# A minibinder against a resolvase/invertase-type recombinase domain

The target was a resolvase/invertase-type recombinase catalytic domain-containing protein, and the sequence used may represent just one domain of it. Its binding site combined strands, flanking helices and loops, with charged side chains set among hydrophobic ones.

Target sequence: MTTRPTLLGYVRADALSCAEELAAATDSLVAFASAEGFTLGTVYTERDAAESAAFHALLDEVKRSDVRAVVVPTLQHLGAVGSRGAMQHLEFHQAQVWPAGAR

The starting design was a 74-residue minibinder that faced this site with its first and third helices.

Starting sequence: SPFAGLTTEERREILQAAYEVLVRGEQDGSSTEREIAAALAVVPRLGLRDPADQILARRTGRRLLRLLEELRAQ

Backbone model:
């Protein structure tokens, strides 16, 4: 039985140049979860930020599951989703958003 | 004590407010030294017991302290 809390991930694949960058971004989320003491759950991968289907799926899961934290490769991955509103939506549901990359 | 008798949800709201002070300070520098210091004084006293809340409180506090030290060094 694990007692580690769940962390969700969000990555904009459409903001990345290639599969190698996507893999590196995903690996950075795994590394963050391990370093901070979370179990990494679903990583929502956005392929069309104008549609925001993956972001809305993430937001629905945050609402449903009492998850307190979301990790992104950098905060710019949230910048195209609902302009400045994406981070505010997660914060409104008491989820903290943390970048796995640079400080 | 402003924390005596608070529910878990009320304590989480305070943690979230401290996190937002940190985010504004790191993102665009809009948090004042006073706001950062006040948030830093509060976070370790919240007494949250859920493991996720404890991790997030500790991380928020660590980053607030770093930000405060950076502002004071300027």
């Amino acid at each position: 039985m694990t007692t580690r809390p769940t962390l969700l991930g969000y990555v904009r694949a459409d903001a990345l140049s290639c599969a190698e960058e996507l893999a590196a971004a995903t690996d950075s989320l795994v590394a963050f979860a391990s370093a901070e003491g979370f179990t990494l759950g679903t990583v929502y991968t956005e392929r069309d930020a104008a549609e925001s289907a993956a972001f809305h799926a993430l937001l629905d899961e945050v609402k449903r599951s009492d998850v307190r934290a979301v990790v992104v490769p950098t905060l710019q991955h949230l910048g195209a989703v609902g302009s400045r509103g994406a981070m505010q939506h997660l914060e409104f549901h008491q989820a903290q958003v943390w970048p796995a990359g640079a400080r | 004590s402003p924390f005596a008798g608070l529910t878990t949800e009320e304590r989480r709201e305070i943690l979230q407010a401290a996190y937002e002070v940190l985010v504004r300070g790191e993102q665009d520098g809009s948090s004042t030294e006073r706001e950062i210091a006040a948030a830093l004084a509060v976070v370790p006293r919240l007494g949250l017991r859920d493991p996720a809340d404890q991790i997030l409180a500790r991380r928020t506090g660590r980053r607030l302290l770093r930000l405060l030290e950076e502002l004071r060094a300027q």

Every structure and outcome described here was computed, so the comparisons reflect predicted complexes and nothing measured at the bench. Each candidate was one edit to the template, meaning the best design up to that point.

## Helix 3 and the target loops around Pro5 and Phe38

The first candidate, A52E, replaced a small binder side chain that rested against the target's Pro5 and Arg68. With A52E in place, predicted binding was far weaker than for the template, and the edit was dropped. The binder could not be placed reliably, leaving its new contacts unknown. Glutamate might seem a natural partner for Arg68, but there was probably too little room for it.

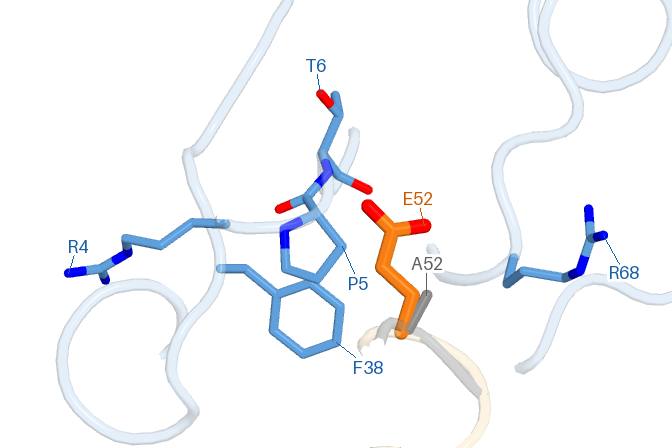
A52E laid onto the template's pose, with the old side chain in gray, the new one in orange, and target residues including Pro5, Phe38 and Arg68 in blue. Here and below, any dashes link polar atoms that lie close in one sampled model; the text follows the consensus of the predictions, so the two can differ.

I55V shortened the binder's Ile55, which nestled against the target's Pro5, Gly37 and Phe38. In the presence of I55V, modelled binding appeared diminished, so isoleucine stayed. No trustworthy arrangement of the complex emerged. Valine keeps isoleucine's branching but has one carbon fewer, and it may have left this hydrophobic spot underfilled.

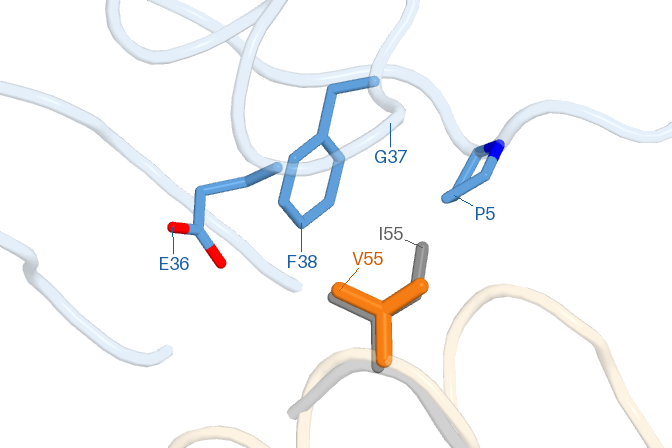
I55V beside the target's Pro5, Glu36, Gly37 and Phe38.

I55L exchanged the same isoleucine, with its contacts to target Pro5, Gly37 and Phe38, for an isomer. Applied to the template, it yielded a much looser predicted binder and was discarded. The binding geometry was again uncertain. Leucine has the same volume but branches one carbon farther from the backbone, which suggests that shape mattered as well as hydrophobicity.

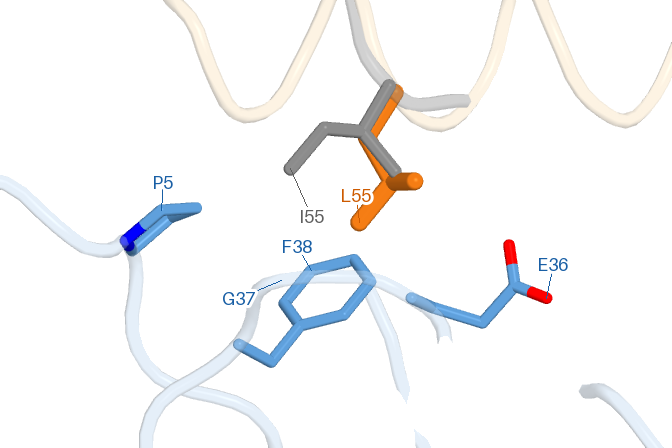
I55L laid onto the template's pose, near the target's Pro5, Gly37 and Phe38.

## Helix 1 opposite the target's Glu91

E20R reversed the charge of the binder's Glu20, which sat close to another negative side chain, the target's Glu91. Judged against the template, this variant's predicted hold on the target was far firmer, and it became the new template. Arg20 only grazed Glu91, and the binder's Ala52 lost contact with target Arg68. Since no salt bridge to Glu91 appeared in this structure, the gain probably came largely from relieving repulsion.

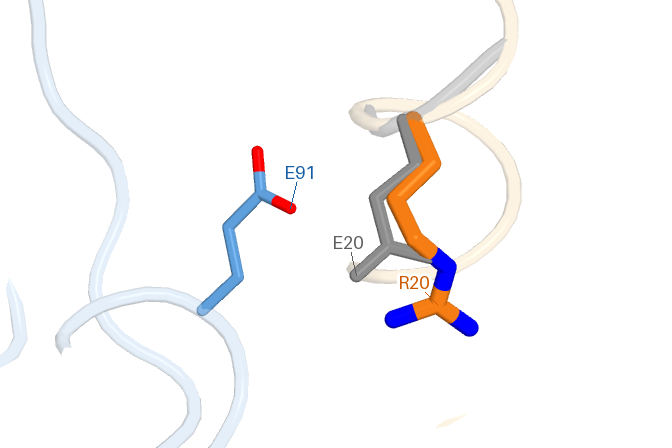
E20R opposite the target's Glu91.

## Along helix 3, from the target's Pro5 to its strands and tail

P51L altered the binder's Pro51, which lay against the target's Pro5 at the start of helix 3. Carrying P51L, the design was expected to bind much more weakly than the template, which kept its proline. The complex was too uncertain for contacts to be read. Proline restricts the backbone and often suits a helix's first turn, so it may have helped position the residues that followed.

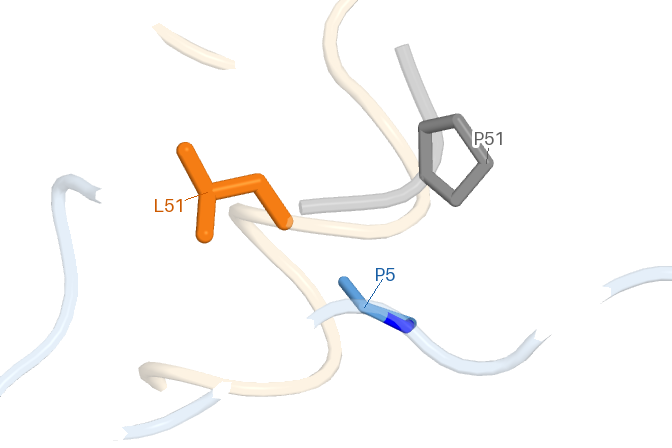
P51L laid onto the template's pose, next to the target's Pro5.

R62K kept a positive charge at binder position 62, where arginine only brushed the target's Glu36 and Arg103. With R62K in place, computed binding was about the same as for the template, and the edit was not carried forward. Lys62 made a hydrogen bond to the backbone of target Arg103. This peripheral position apparently accepted either long, basic side chain.

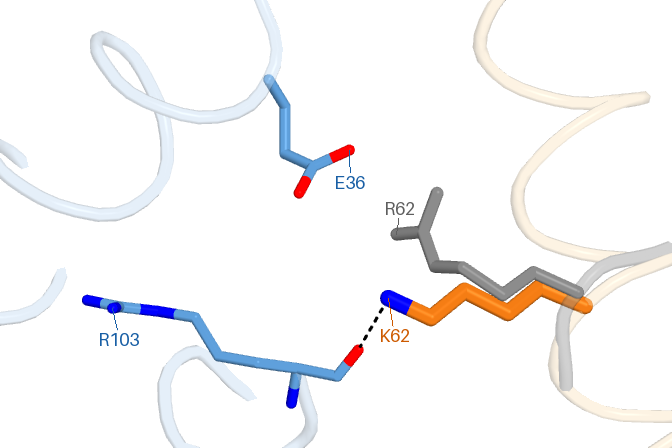
R62K with the target's Glu36 and Arg103.

L56R introduced a charge at the binder's Leu56, which touched the target's Arg68, Ala69 and Gln96. In its presence, predicted binding appeared greatly diminished, and the template stood. Arg56 contacted target Arg68, Gln96 and Trp98, bringing two positive charges close together. Hydrogen bonds formed from binder Glu9 to target Gln94 and from binder Arg63 to the backbone of target Val97. However, the binder's Tyr19 and Leu22 both lost target Trp98, and its Arg12 no longer leaned on Arg68. Repulsion and added length probably disturbed the fit of both helices.

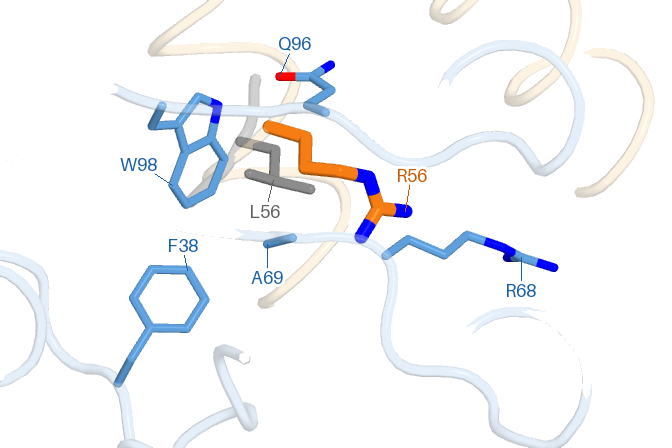
L56R among the target's Phe38, Arg68, Ala69, Gln96 and Trp98.

## Helix 1 near the target's Leu75

Q27F put an aromatic ring in place of the binder's Gln27, which made only glancing contact with the target's Leu75 and Met87. The edit yielded a binder predicted to be roughly equivalent to the template and was not retained. Phe27 settled against target Ser83 and Arg84. These polar residues at the rim may have offered the ring little useful burial.

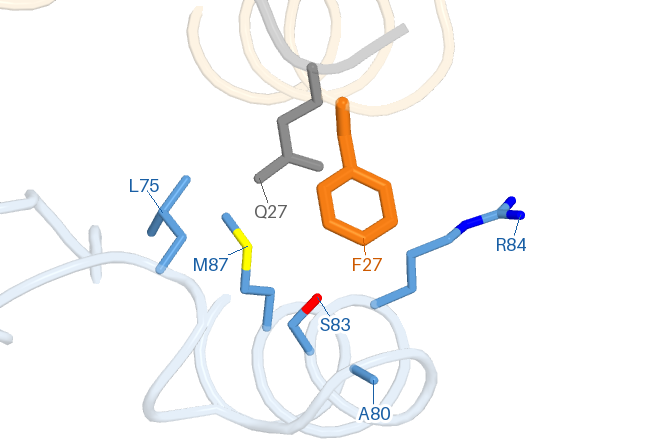
Q27F near the target's Leu75, Ser83, Arg84 and Met87.

## The hydrophobic face of helix 3

I55Q placed a polar amide where the binder's Ile55 met the target's Pro5, Gly37 and Phe38. Judged against the template, the candidate's modelled hold was far looser, so it was set aside. Its position on the target was unresolved. Burying an amide is costly without hydrogen-bond partners, and this largely nonpolar patch probably offered few.

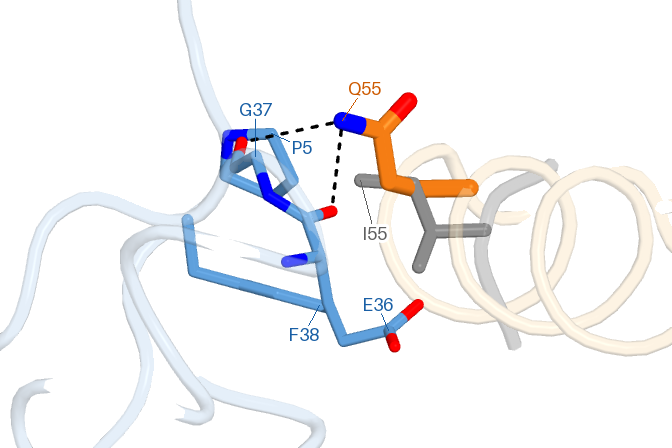
I55Q with the target's Pro5, Glu36, Gly37 and Phe38.

L56F enlarged the binder's Leu56, which sat against the target's Arg68, Ala69 and Gln96. Carrying L56F, the design was predicted to be a much weaker binder than the template, and leucine remained. Phe56 touched target Gln96 and Trp98 but neither Arg68 nor Ala69. Elsewhere, binder Arg20, Val23 and Asp53 gained interactions with target Glu91, Leu75 and Gln96, respectively. Meanwhile, binder Gln16 lost its packing with target Gln94, as did binder Tyr19 with Glu91 and Gln96. The ring was plausibly too bulky for leucine's place and shifted the interface.

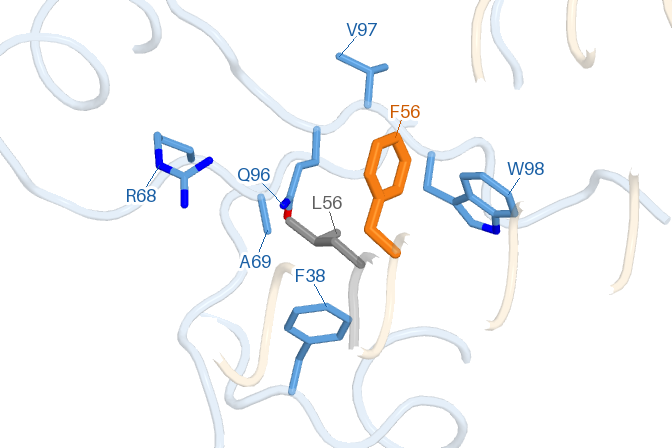
L56F among target residues including Arg68, Ala69, Gln96 and Trp98.

## The flanks at the target's Met87 and Glu36 to Phe38

V23A trimmed the binder's Val23, a helix 1 residue in contact with the target's Met87. With V23A in place, predicted binding was weaker than for the template, which was retained. Ala23 no longer reached Met87 and just skimmed target Glu91, although binder Leu56 gained contact with target Phe38. Losing a small hydrophobic contact was the likely cost.

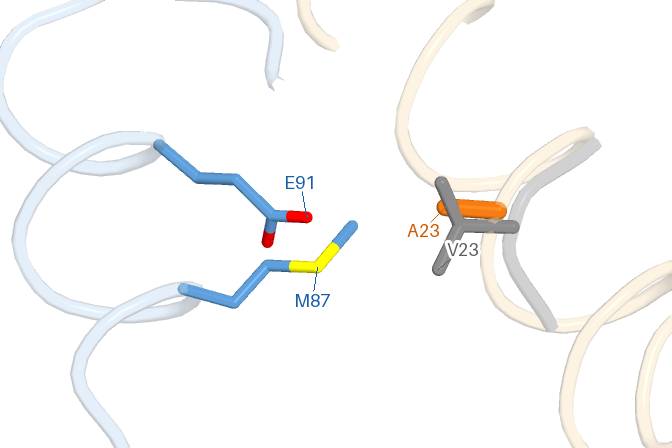
V23A near the target's Met87 and Glu91.

R59A removed most of the binder's Arg59, which lay along the target's Phe32, Glu36 and Trp98 and formed a salt bridge with Glu36. In the presence of R59A, computed binding appeared sharply diminished, and the edit was rejected. Ala59 kept only the Trp98 contact. Other contacts rearranged: binder Arg20 gained a salt bridge to target Glu91, for example, while binder Gln16 lost its hydrogen bond to the backbone of target Ala95. Arginine probably served twice here, providing a long surface for packing and a complementary charge.

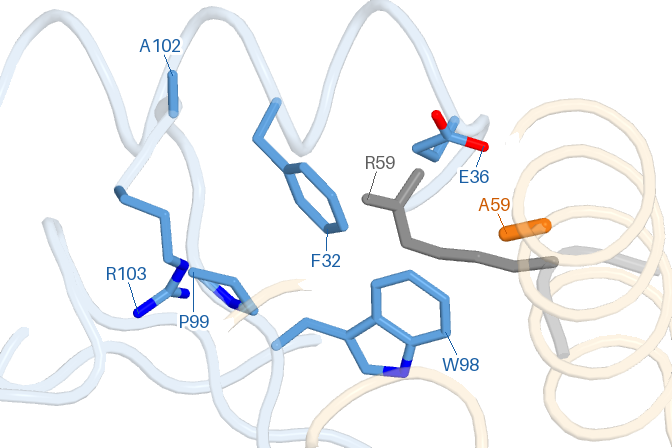
R59A with target residues including Phe32, Glu36 and Trp98.

I55H brought an imidazole ring to the spot where the binder's Ile55 fitted against target Pro5, Gly37 and Phe38. Applied to the template, it yielded a far looser binder in the prediction and was not kept. There was no dependable placement to inspect. A flat, polar ring presumably matched the patch poorly, consistent with the preference for isoleucine's shape suggested by valine, leucine and glutamine.

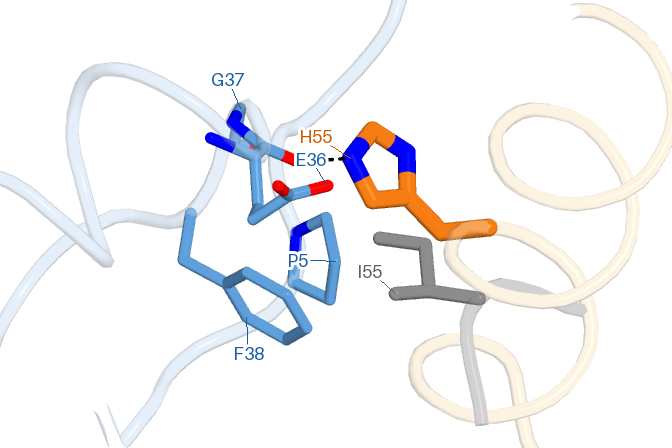
I55H beside the target's Pro5, Glu36, Gly37 and Phe38.

## Helix 1 along the target's Glu91 to Gln96

Q16M replaced the binder's Gln16, which touched the target's Gln94 and hydrogen-bonded to the backbone of its Ala95. Judged against the template, the variant's predicted hold was firmer, and the template now carried E20R+Q16M. Met16 gave up the hydrogen bond but lay across target Glu91, Gln94, Ala95 and Gln96. Binder Arg20 formed a salt bridge with Glu91, while binder Tyr19 and Leu56 gained contacts with target Met87 and Phe38, respectively. Broader packing by the flexible, nonpolar methionine, together with these adjustments, probably outweighed the lost bond.

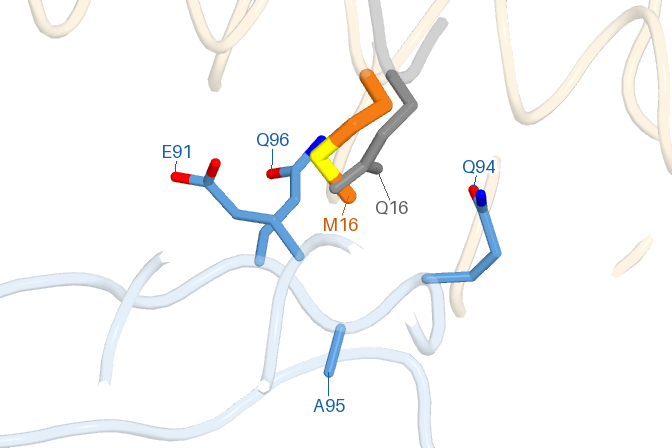
Q16M alongside the target's Glu91, Gln94, Ala95 and Gln96.

## Helix 3 opposite the target's Arg103 and Arg68

R63L removed the charge of the binder's Arg63, which rested on the target's Trp98 and Arg103. Carrying R63L, the design was expected to bind about as well as the template, which stayed unchanged. Leu63 kept the Trp98 contact but not Arg103, which now lay near the like-charged binder Arg66. Either side chain apparently covered the tryptophan adequately.

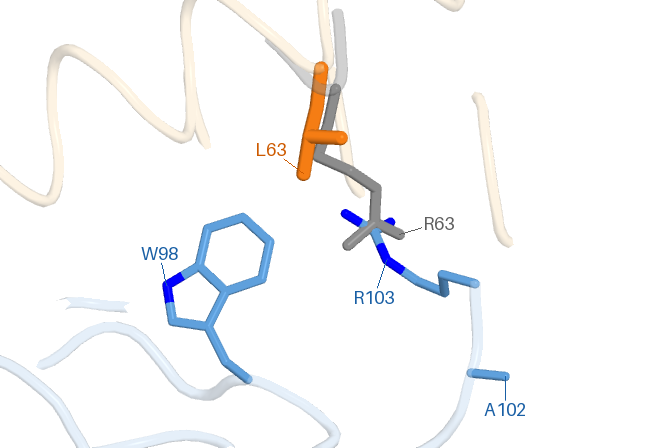
R63L with the target's Trp98, Ala102 and Arg103.

D53P replaced the binder's Asp53, a salt-bridge partner of the target's Arg68. With D53P in place, modelled binding was far weaker than for the template, so aspartate stayed. Pro53 had only faint contact with target Gln96 and Trp98. Some new contacts appeared, including binder Ala52 with target Phe38 and binder Leu56 with target Phe32. However, binder Ile55 lost target Pro5 and Gly37, and binder Arg12 stopped leaning on Arg68. Helix 3 seemed to have shifted, though the missing charge and proline's backbone constraint could not be separated as causes.

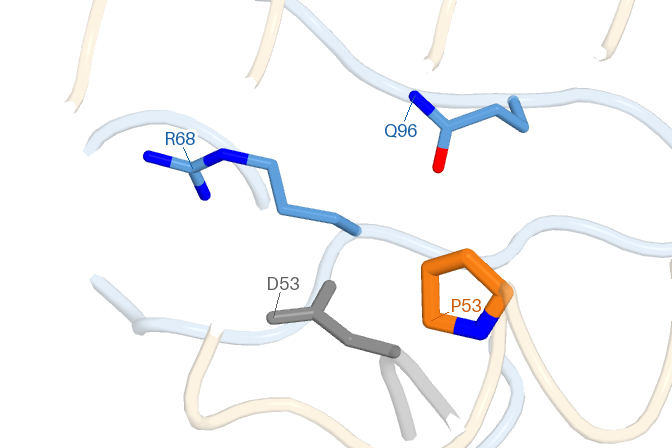
D53P near the target's Arg68 and Gln96.

## The whole interface

The best design overall carried E20R+Q16M. It was predicted to bind far better than the starting design, and its interface was modelled with confidence.

Final sequence: SPFAGLTTEERREILMAAYRVLVRGEQDGSSTEREIAAALAVVPRLGLRDPADQILARRTGRRLLRLLEELRAQ

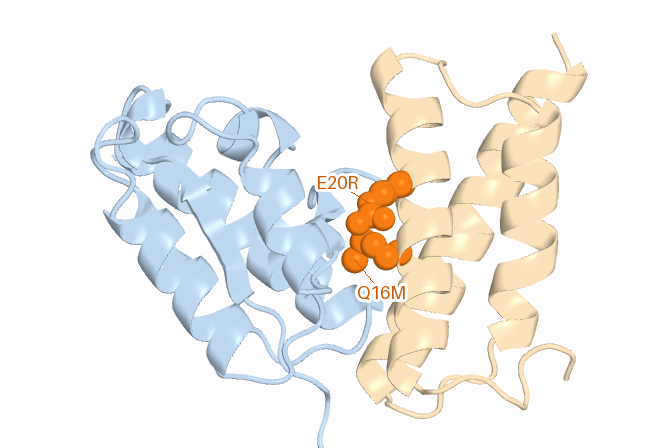
The whole final complex, with the target in pale blue, the binder in pale orange, and the side chains changed by E20R+Q16M as orange spheres.

On binder helix 1, the predictions favored methionine over glutamine at position 16, arginine over glutamate at 20 opposite target Glu91, and valine over alanine at 23 against target Met87. The binder's Tyr19 also looked central, touching target Met87, Glu91, Gln96 and Trp98 and hydrogen-bonding to the backbone of Val97, although no candidate tested it.

On binder helix 3, they favored a close nonpolar fit: proline at 51, a small alanine at 52, isoleucine specifically at 55, and leucine at 56. Complementary charges bordered this patch, with binder Asp53 meeting target Arg68 and binder Arg59 meeting target Glu36. Binder positions 27, 62 and 63 each tolerated the one substitution tried, without a clear gain.

The predictions argued against placing a like charge opposite target Glu91 or at binder position 56 beside target Arg68, against crowding or reshaping the hydrophobic face of helix 3, and against removing the salt-bridging side chains at binder positions 53 and 59.